# Antibody substitutions against a Brassicales mitochondrial glycoprotein family protein

The site on this mitochondrial glycoprotein family protein posed a problem of mixed chemistry. Its helices and loops placed hydrophobic side chains among acidic and basic ones, so a binder had to cover the nonpolar surface while accommodating charges of both signs. All structures and binding outcomes here came from computation, and none was measured.

Target sequence: MRNKVNSLLKRGLKVVGDGMLLNIIQSELRHEISNPRFLGVETGKLGSFELDWDSPGNRDVVLRRRFDSGEEVVVSALLQQEPIDDDADDIAFPRGAVAKVCISKPSLSSVLQFDCRVLETGRGSSDFEIERAFYIRSLCGSSPNGGDFFSTLDLRLQDALKQYLTSKGISEGLTNYILCHLNKKEQEQYVNWLRKLESTVSHSLKQ

Starting antibody Fv: VH: EVQLVESGGGLVQPGKSLKLSCEASGFTFSKYQMHWVRQAPGRGLESVAYISSGGSSTKYADAVKGRFTVSRDNAKNLLFLQMNILKSEDTAMYYCARPQVINTYWGQGTMVTVSS VL: DIQMTQSPSSLPASLGDRVTINCQASQDINYYLNWYQQKPGKAPKLLIYYTDFLEDGVPSRFSGSGSGRDSSFTISSLESEDIGSYYCQQLRNVPFTFGPGTKLEIK

Structure prediction before any mutation:
């Protein structure tokens, strides 16, 4: 029985692995490329931010804004692994993002950092939620517990800090841009991986 | 089967207006961005207008900005192009298109001739 | 708007020739580029999508390559039915602009 089962598994795997695997890869490619979201128009805008870092091999993006005063705002955003909701038909951005917003001023040696989540709030709309707020004293500094409990702050202070970030350009335009850009980049990376996989499987089928 | 059928073309005098329609079928119209593309006789293809799937975002070629308005009715599966202040250089075959990276679909076109 | 250029604008060639048409974008379009064939009096027909994917039913003598700002379209061995105009189109950002076209003719 074991030898018969092993033979069936090996025969089945070979048939599926060679010809059928290629067909499945090609079907997945056409599905992804035909998705209306693959041609998604960016619904956000950078405003006064510039792309400081954006690599096609990475799941992150760094945005930077410099003010005339010498103040800088740096946003480091990373796409979350887990989809927000698989069953929602009205979601434009299948994955949310985490963002670290760092604000430095020329007169200060420390940097104010906000750890945020960026999520879709309705079709084509998004917002951010501050999870932690703290400051970093130096490059080698430690910020052990500054971001523990944004939700434990006085509600007026919570609102004021959110308005402060919005005044720096962290608004729906930027959060839409972040979600749109990172989700599109992830989809592009997936399509490129499928193309490479297709090429590899096609080559091994060549006689 | 995806179908796009344009209508509303014809002969029109300069300075006048014309409204084109495109009826879509065979797909969930409200999930797709839609485009108008034109081709003047003996000339190349030119993108004219874009509208997002929900209708909230539009873009226009520079040559038609301020004169043309794209709109859609997702309940009726209709795409529209309102063309105002028509000029002789607007003479072209106008196509309704559902562009995608794969399976871009075009209508048969409707001819607009702007002549005195 | 992303400006697209094509070269050459007119291409006389003989049957069996290898034909190459180039397309350039004013900014990075990644792989978001399609190639179309248009016969006189007909709507454009998609040949190549996403830079180098062959549309179903299109002969294997057609191919595409490139990335970023520079792309090319190749017919490995020209046949008589390949006469017509060829257009590239970027699909990176709206408006999805076209190249000015290349008229392919048999000598």
């Amino acid at each position: 029985m074991r030898n018969k089962v092993n033979s069936l598994l090996k025969r089945g795997l070979k048939v599926v692995g060679d010809g059928m695997l290629l067909n499945i890869i090609q079907s997945e490619l056409r599905h992804e490329i035909s998705n209306p979201r693959f041609l998604g128009v960016e619904t956000g805008k950078l405003g006064s931010f510039e792309l400081d870092w954006d690599s096609p091999g990475n799941r992150d993006v760094v945005l930077r804004r410099r003010f005339d005063s010498g103040e800088e705002v740096v946003v480091s955003a990373l796409l979350q692994q887990e989809p927000i909701d698989d069953d929602a038909d009205d979601i434009a951005f299948p994955r949310g993002a985490v963002a670290k917003v760092c604000i430095s001023k020329p007169s200060l040696s420390s940097v104010l950092q906000f750890d945020c989540r960026v999520l879709e709030t309705g079709r084509g709309s998004s917002d951010f939620e501050i999870e932690r707020a703290f400051y970093i004293r130096s490059l080698c500094g430690s910020s052990p517990n500054g971001g523990d409990f944004f939700s434990t702050l006085d509600l007026r202070l919570q609102d004021a800090l959110k308005q402060y970030l919005t005044s720096k350009g962290i608004s729906e335009g930027l959060t839409n841009y972040i979600l749109c850009h990172l989700n599109k980049k992830e989809q592009e990376q997936y399509v490129n991986w499928l193309r490479k996989l297709e090429s590899t499987v096609s080559h091994s089928l060549k006689q | 089967e995806v179908q796009l059928v344009e209508s509303g073309g014809g002969l029109v005098q300069p300075g006048k207006s014309l409204k084109l329609s495109c009826e879509a079928s065979g797909f969930t119209f409200s999930k797709y961005q839609m485009h108008w593309v034109r081709q003047a006789p003996g000339r190349g293809l030119e993108s004219v207008a874009y509208i997002s799937s929900g209708g909230s975002s539009t873009k226009y070629a520079d040559a038609v900005k301020g004169r043309f308005t794209v709109s859609r009715d997702n309940a009726k599966n209709l795409l529209f192009l309102q063309m105002n202040i028509l000029k002789s250089e607007d003479t072209a075959m106008y196509y309704c298109a559902r562009p995608q990276v794969i399976n871009t679909y075009w209508g048969q076109g409707t001819m607009v001739t702007v002549s005195s | 708007d992303i400006q697209m250029t094509q070269s050459p604008s007119s291409l006389p060639a003989s049957l069996g020739d290898r034909v190459t048409i180039n397309c350039q974008a004013s900014q990075d379009i990644n792989y978001y580029l399609n190639w179309y064939q248009q016969k006189p009096g007909k709507a454009p027909k998609l040949l190549i999508y996403y830079t180098d994917f062959l549309e179903d039913g299109v002969p294997s003598r057609f191919s595409g390559s490139g990335s970023g700002r520079d792309s090319s379209f190749t017919i490995s061995s020209l046949e008589s039915e390949d006469i017509g105009s060829y257009y590239c189109q970027q699909l990176r950002n709206v408006p999805f602009t076209f190249g000015p076209g290349t008229k392919l003719e048999i000598k």

Binder residues carry H: (heavy chain) or L: (light chain) and are numbered sequentially along each chain. Residues without a prefix belong to the target.

## L:L91->W

L:L91, in CDR-L3, rested against L39 in a target loop. Applied to the starting design, tryptophan was predicted to be severely detrimental to binding. No reliable pose emerged, perhaps because the indole needed more room than the leucine's position offered.

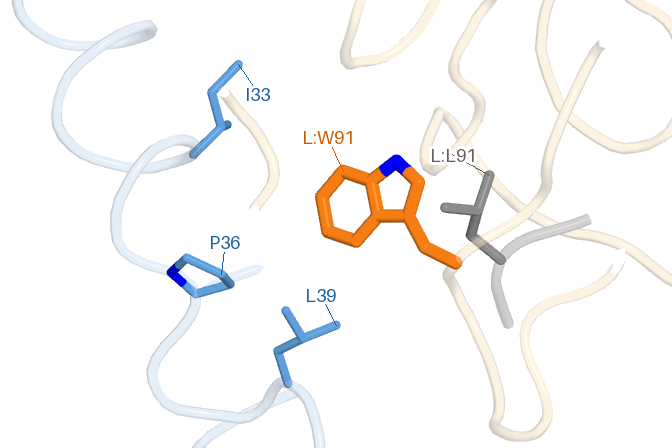
L:L91->W near I33, P36 and L39, with the old side chain gray, the new one orange and target residues blue. These views use one predicted model apiece and draw its polar contacts as dashes; some don't hold up in repeat predictions, and the text doesn't count them.

## L:F53->W and L:D56->E

In CDR-L2, L:F53 lay against L29, I33 and R195, while L:D56 formed a salt bridge with R30. Upon both substitutions, the modelled complex formed far less readily and had no dependable pose. Either the larger ring or the longer acid could have spoiled the fit.

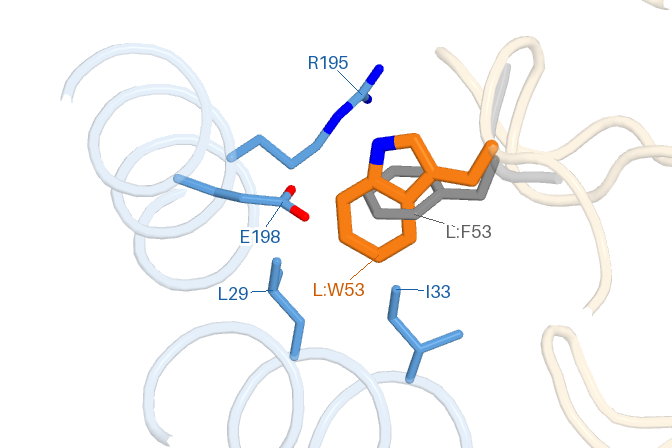
L:F53->W, overlaid on the earlier design's pose, with L29, I33 and R195.

## H:Q100->W

H:Q100, in CDR-H3, hydrogen-bonded to the S34 backbone. The prediction was that tryptophan would make the binder less potent than the best design so far, still the starting one. The ring reached P36 and L39, and L:Y31 met R195, but the L:D56 bridge to R30 disappeared. The added bulk may have shifted the binder.

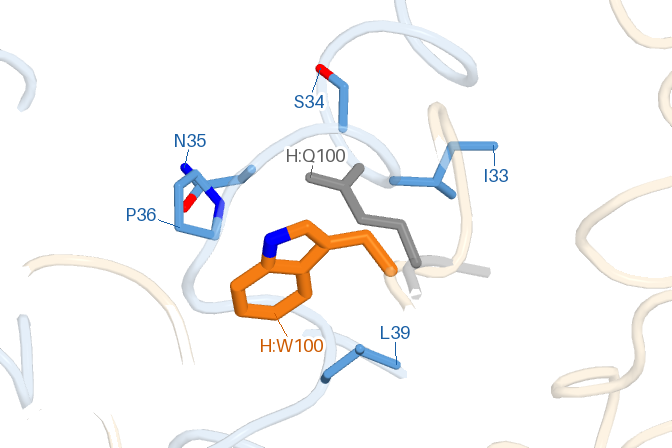
H:Q100->W with S34, P36 and L39.

## H:N103->H and L:F53->L

H:N103, in CDR-H3, had no steady target contact, whereas L:F53 covered L29, I33 and R195. If tested, this variant would be expected to come out level with the starting design, which was retained. The histidine found no partner and the leucine kept only L29, suggesting that the full aromatic contact was dispensable here.

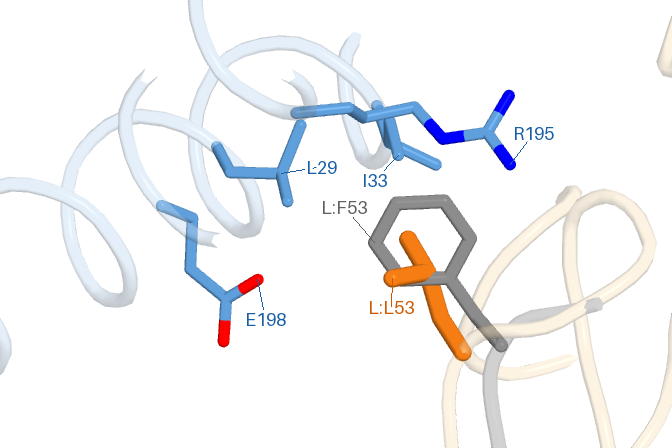
L:F53->L with L29, I33 and R195.

## H:Y50->H

H:Y50, in CDR-H2, leaned on V41. The binder with histidine was predicted to bind about as avidly as the starting design and was not kept. Contact with V41 vanished, as did a hydrogen bond from L:N30 to E188. Gains elsewhere may have compensated: H:S57 bonded to the E42 backbone, L:Y31 met R195, and L:R92 no longer sat near the like-charged K184.

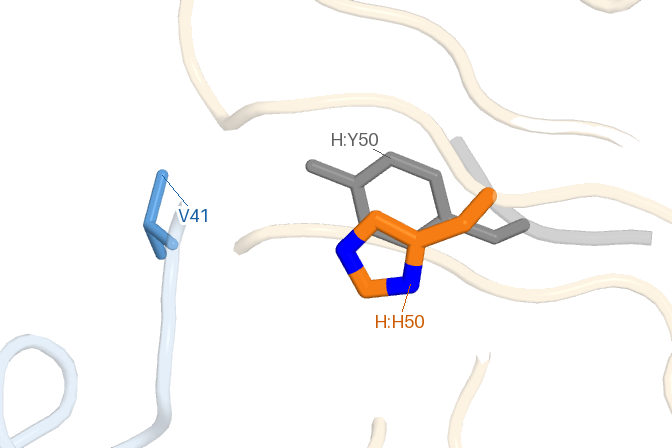
H:Y50->H beside V41.

## H:Q100->V

Valine replaced the glutamine that bonded to the S34 backbone. With the starting design as the baseline, predicted affinity stayed about the same, and glutamine remained. Valine nestled against S34 and L:Y31 met R195. The hydrogen bond thus appeared replaceable by a compact nonpolar contact.

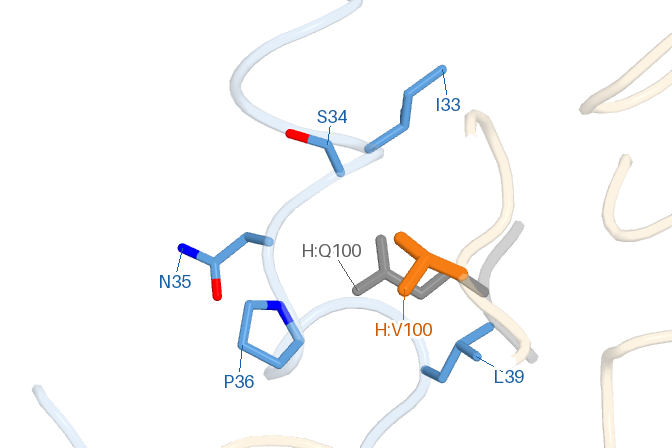
H:Q100->V with I33, S34 and N35.

## H:I102->S and H:N103->D

In CDR-H3, H:I102 touched I33 and S34, and H:N103 had no steady partner. Together, the substitutions were predicted to benefit binding, and this became the best design so far. Serine kept only S34, while aspartate made no steady contact. H:V101 exchanged F38 for P36, H:Y32 left P36, and H:Q100 lost its S34 bond. These contacts did not explain the gain, though a smaller, more acidic loop tip might suit the nearby R30.

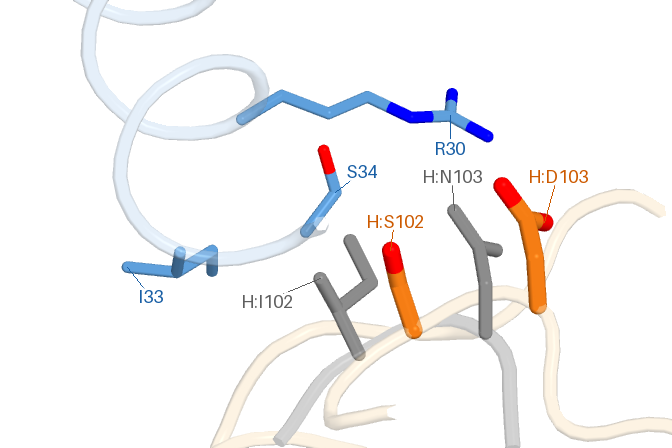
H:I102->S and H:N103->D with R30, I33 and S34.

## H:S53->E and L:Y31->N

H:S53, in CDR-H2, had no steady contact, and L:Y31, in CDR-L1, now lay against R195. Upon these substitutions, the modelled complex formed more readily, and both were carried forward. The glutamate made a salt bridge with R123, while the asparagine let go of the target. H:Q100 also met N35, and L:Y32 met L39. The new charge pair was a plausible cause, although it was never tested alone.

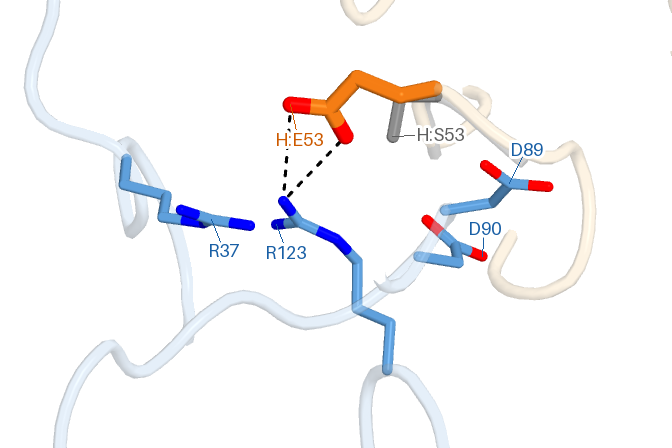
H:S53->E, with the old binder overlaid on the new pose, beside D89, D90 and R123.

## H:G54->S and H:Q100->R

H:G54, in CDR-H2, grazed D90, and H:Q100 rested on N35. This pair was predicted to leave the binder less potent than the best design so far. Serine made no steady contact. Arginine added a hydrogen bond to N35, but H:V101 lost its backbone bond with S34. A long side chain may have displaced CDR-H3, or the CDR-H2 turn may have needed glycine's flexibility.

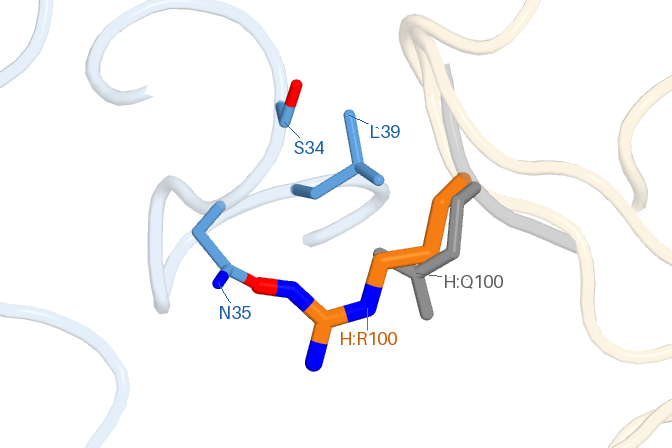
H:Q100->R with S34, N35 and L39.

## L:N30->M

L:N30, in CDR-L1, touched E188 and hydrogen-bonded to it. In a test, the methionine variant would be expected to match the best design so far, so asparagine stayed. Methionine kept the contact without the bond, suggesting that this bond contributed little.

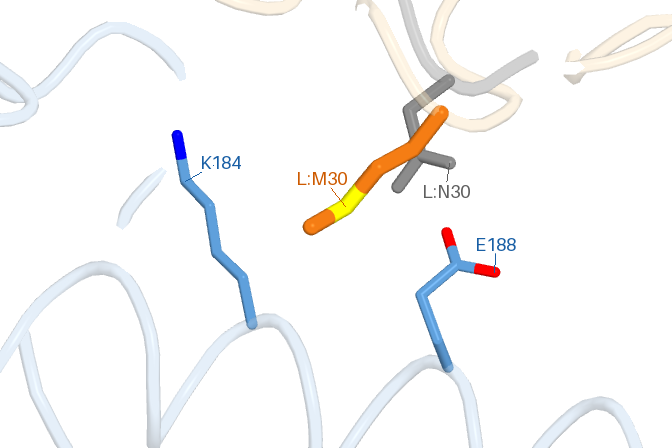
L:N30->M with K184 and E188.

## H:Y50->S and H:S56->E

In CDR-H2, H:Y50 by now had no steady contact, and H:S56 only brushed R123. This variant was predicted to bind as avidly as the best design so far and was set aside. Serine found no partner, and glutamate also only brushed R123, while L:V94 lost a backbone bond with G40. Merely placing an acid near the arginine apparently did not suffice.

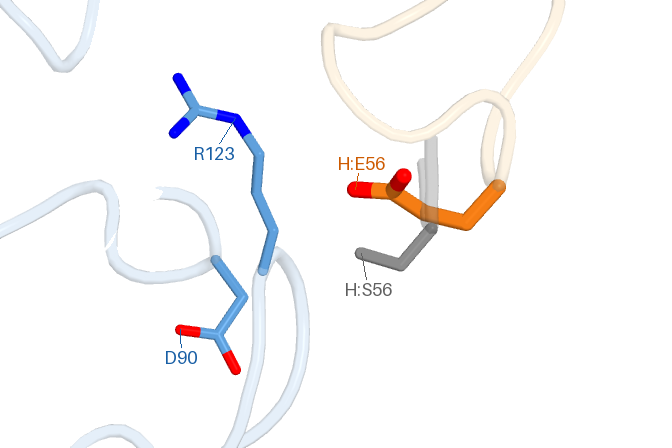
H:S56->E with D90 and R123.

## L:R92->S

L:R92, in CDR-L3, had initially paired with E188 but now only sat close to K184. With the best design so far as the baseline, serine raised predicted affinity and was adopted. It lightly touched G40 and V41. L:N30 lost its E188 bond, but H:Y50 bonded to R123, and the H:E53 and H:G55 backbones bonded to D90. Relieving repulsion from K184 probably let the binder settle more closely.

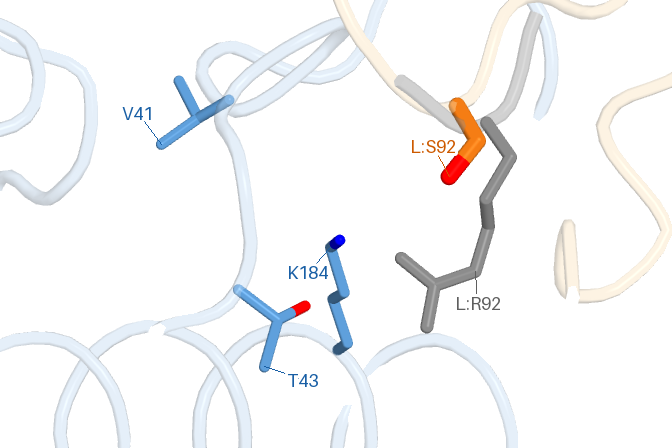
L:R92->S with V41, T43 and K184.

## L:D52->R

L:D52, in CDR-L2, formed a salt bridge with R195. Arginine here was predicted to be highly detrimental to binding, and no trustworthy pose was found. The reversal presumably replaced an attraction with repulsion between two arginines.

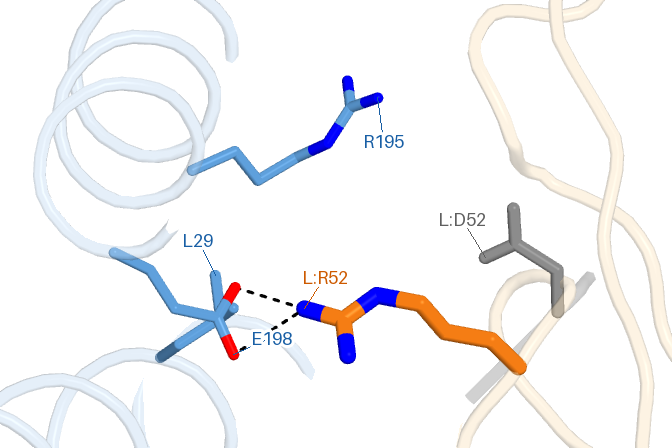
L:D52->R with L29, R195 and E198.

## H:V101->I

H:V101, in CDR-H3, touched I33, S34 and L39 and shared a backbone hydrogen bond with S34. With isoleucine, the modelled complex formed about as readily, and valine was retained. Isoleucine preserved all these contacts, while H:S102 lost a backbone bond to S34 and L:Y32 exchanged L39 for K184. The extra carbon seemed to fit without adding anything useful.

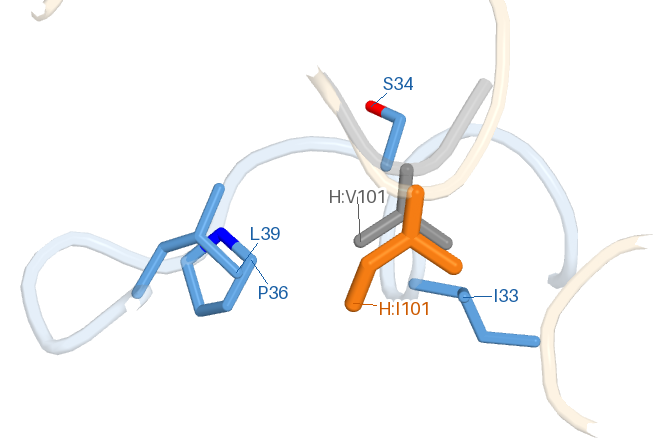
H:V101->I with I33, S34 and L39.

## L:N30->M and L:N93->E

L:N30 now only skimmed E188, and L:N93, in CDR-L3, lay against E42. The prediction was a more potent binder, which became the best design so far. Methionine covered K184 and E188. Glutamate stayed against E42 despite their like charges and hydrogen-bonded to the T43 side chain and backbone. Methionine alone had been neutral, which pointed toward the T43 bonds, but that comparison preceded L:R92->S and could not settle the credit.

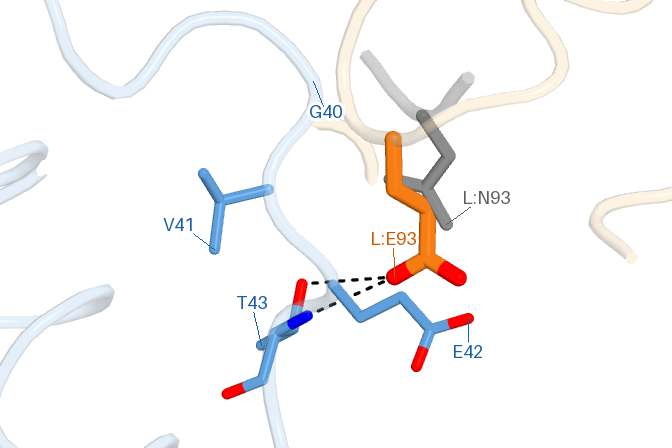
L:N93->E with V41, E42 and T43.

## H:S52->W and L:M30->E

H:S52, in CDR-H2, hydrogen-bonded to D90, and L:M30 covered K184 and E188. If tested, this variant would be expected to fall far behind the best design so far. Tryptophan lay against R123 instead of bonding to D90. H:S56 also lost its backbone bond to D90, and H:Y50 and H:S57 lost R123. The glutamate sat near E188, so both crowding and charge repulsion probably contributed.

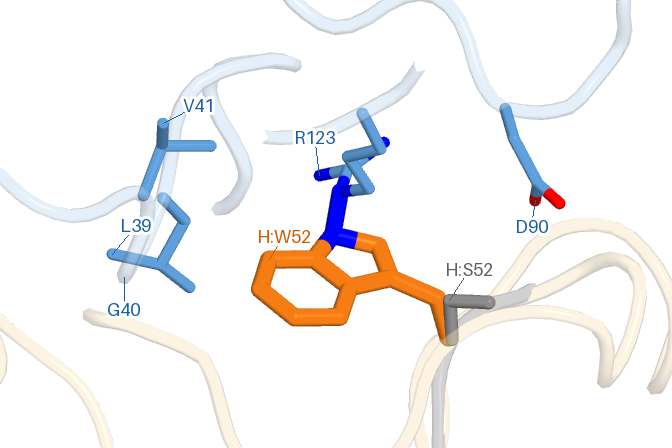
H:S52->W with V41, D90 and R123.

## H:S102->K and L:S92->R

H:S102 touched R30 and S34, and L:S92 now hydrogen-bonded to K184. The binder with both basic residues was predicted to bind less avidly than the best design so far. Lysine touched S34 and made a backbone bond with it, but H:D103 lost the salt bridge it had by then formed with R30. Arginine bonded to K184 through its backbone but restored the like-charge pairing, and L:M30 and L:Y32 lost K184. Both positive charges were plausibly unwelcome beside basic target residues.

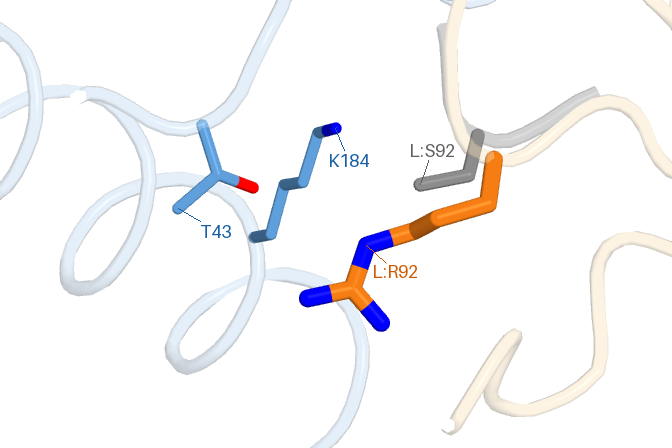
L:S92->R with T43 and K184.

## The resulting design

The best design overall carried H:S53->E, H:I102->S, H:N103->D, L:N30->M, L:Y31->N, L:R92->S and L:N93->E. It was predicted to bind far better than the starting design, with a confidently modelled interface.

Final sequence: VH: EVQLVESGGGLVQPGKSLKLSCEASGFTFSKYQMHWVRQAPGRGLESVAYISEGGSSTKYADAVKGRFTVSRDNAKNLLFLQMNILKSEDTAMYYCARPQVSDTYWGQGTMVTVSS VL: DIQMTQSPSSLPASLGDRVTINCQASQDIMNYLNWYQQKPGKAPKLLIYYTDFLEDGVPSRFSGSGSGRDSSFTISSLESEDIGSYYCQQLSEVPFTFGPGTKLEIK

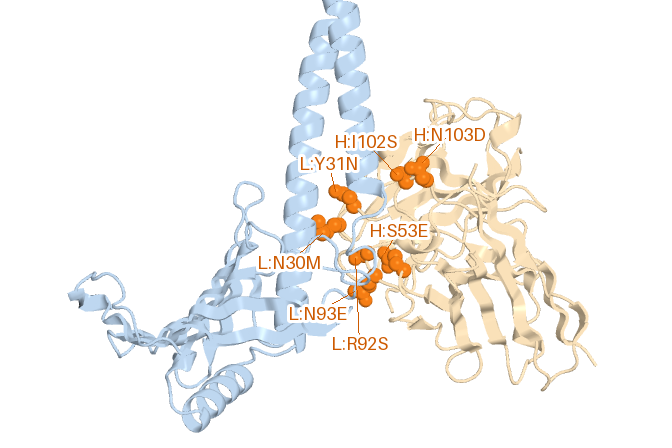
The whole final complex, with the target pale blue, the binder pale orange and side chains that differ from the start shown as orange spheres.

## What the target wanted from a binder

The predictions favored acids facing the target's arginines: L:D52 at R195, H:E53 at R123, and H:D103, L:E55 and L:D56 around R30. The nonpolar surface was covered by H:V101, L:Y49, L:Y50 and L:F53 at I33, L:Y32 at F38, and L:F96 at L39. Small residues suited H:S52, H:G54 and H:S56, which bonded to D90. Uncharged L:S92 and L:M30 suited the stretch around K184 and E188, and L:E93 supplied hydrogen-bond acceptors for T43.

The predictions disfavored arginine at L:52 and L:92, and tryptophan at L:91 and H:100. Tryptophan at H:52 or L:53, glutamate at L:30 or L:56, serine at H:54, arginine at H:100 and lysine at H:102 were also suspect, though each appeared only in a pair. Overall, the models preferred complementary charges and side chains compact enough to preserve the backbone hydrogen bonds with S34 and D90.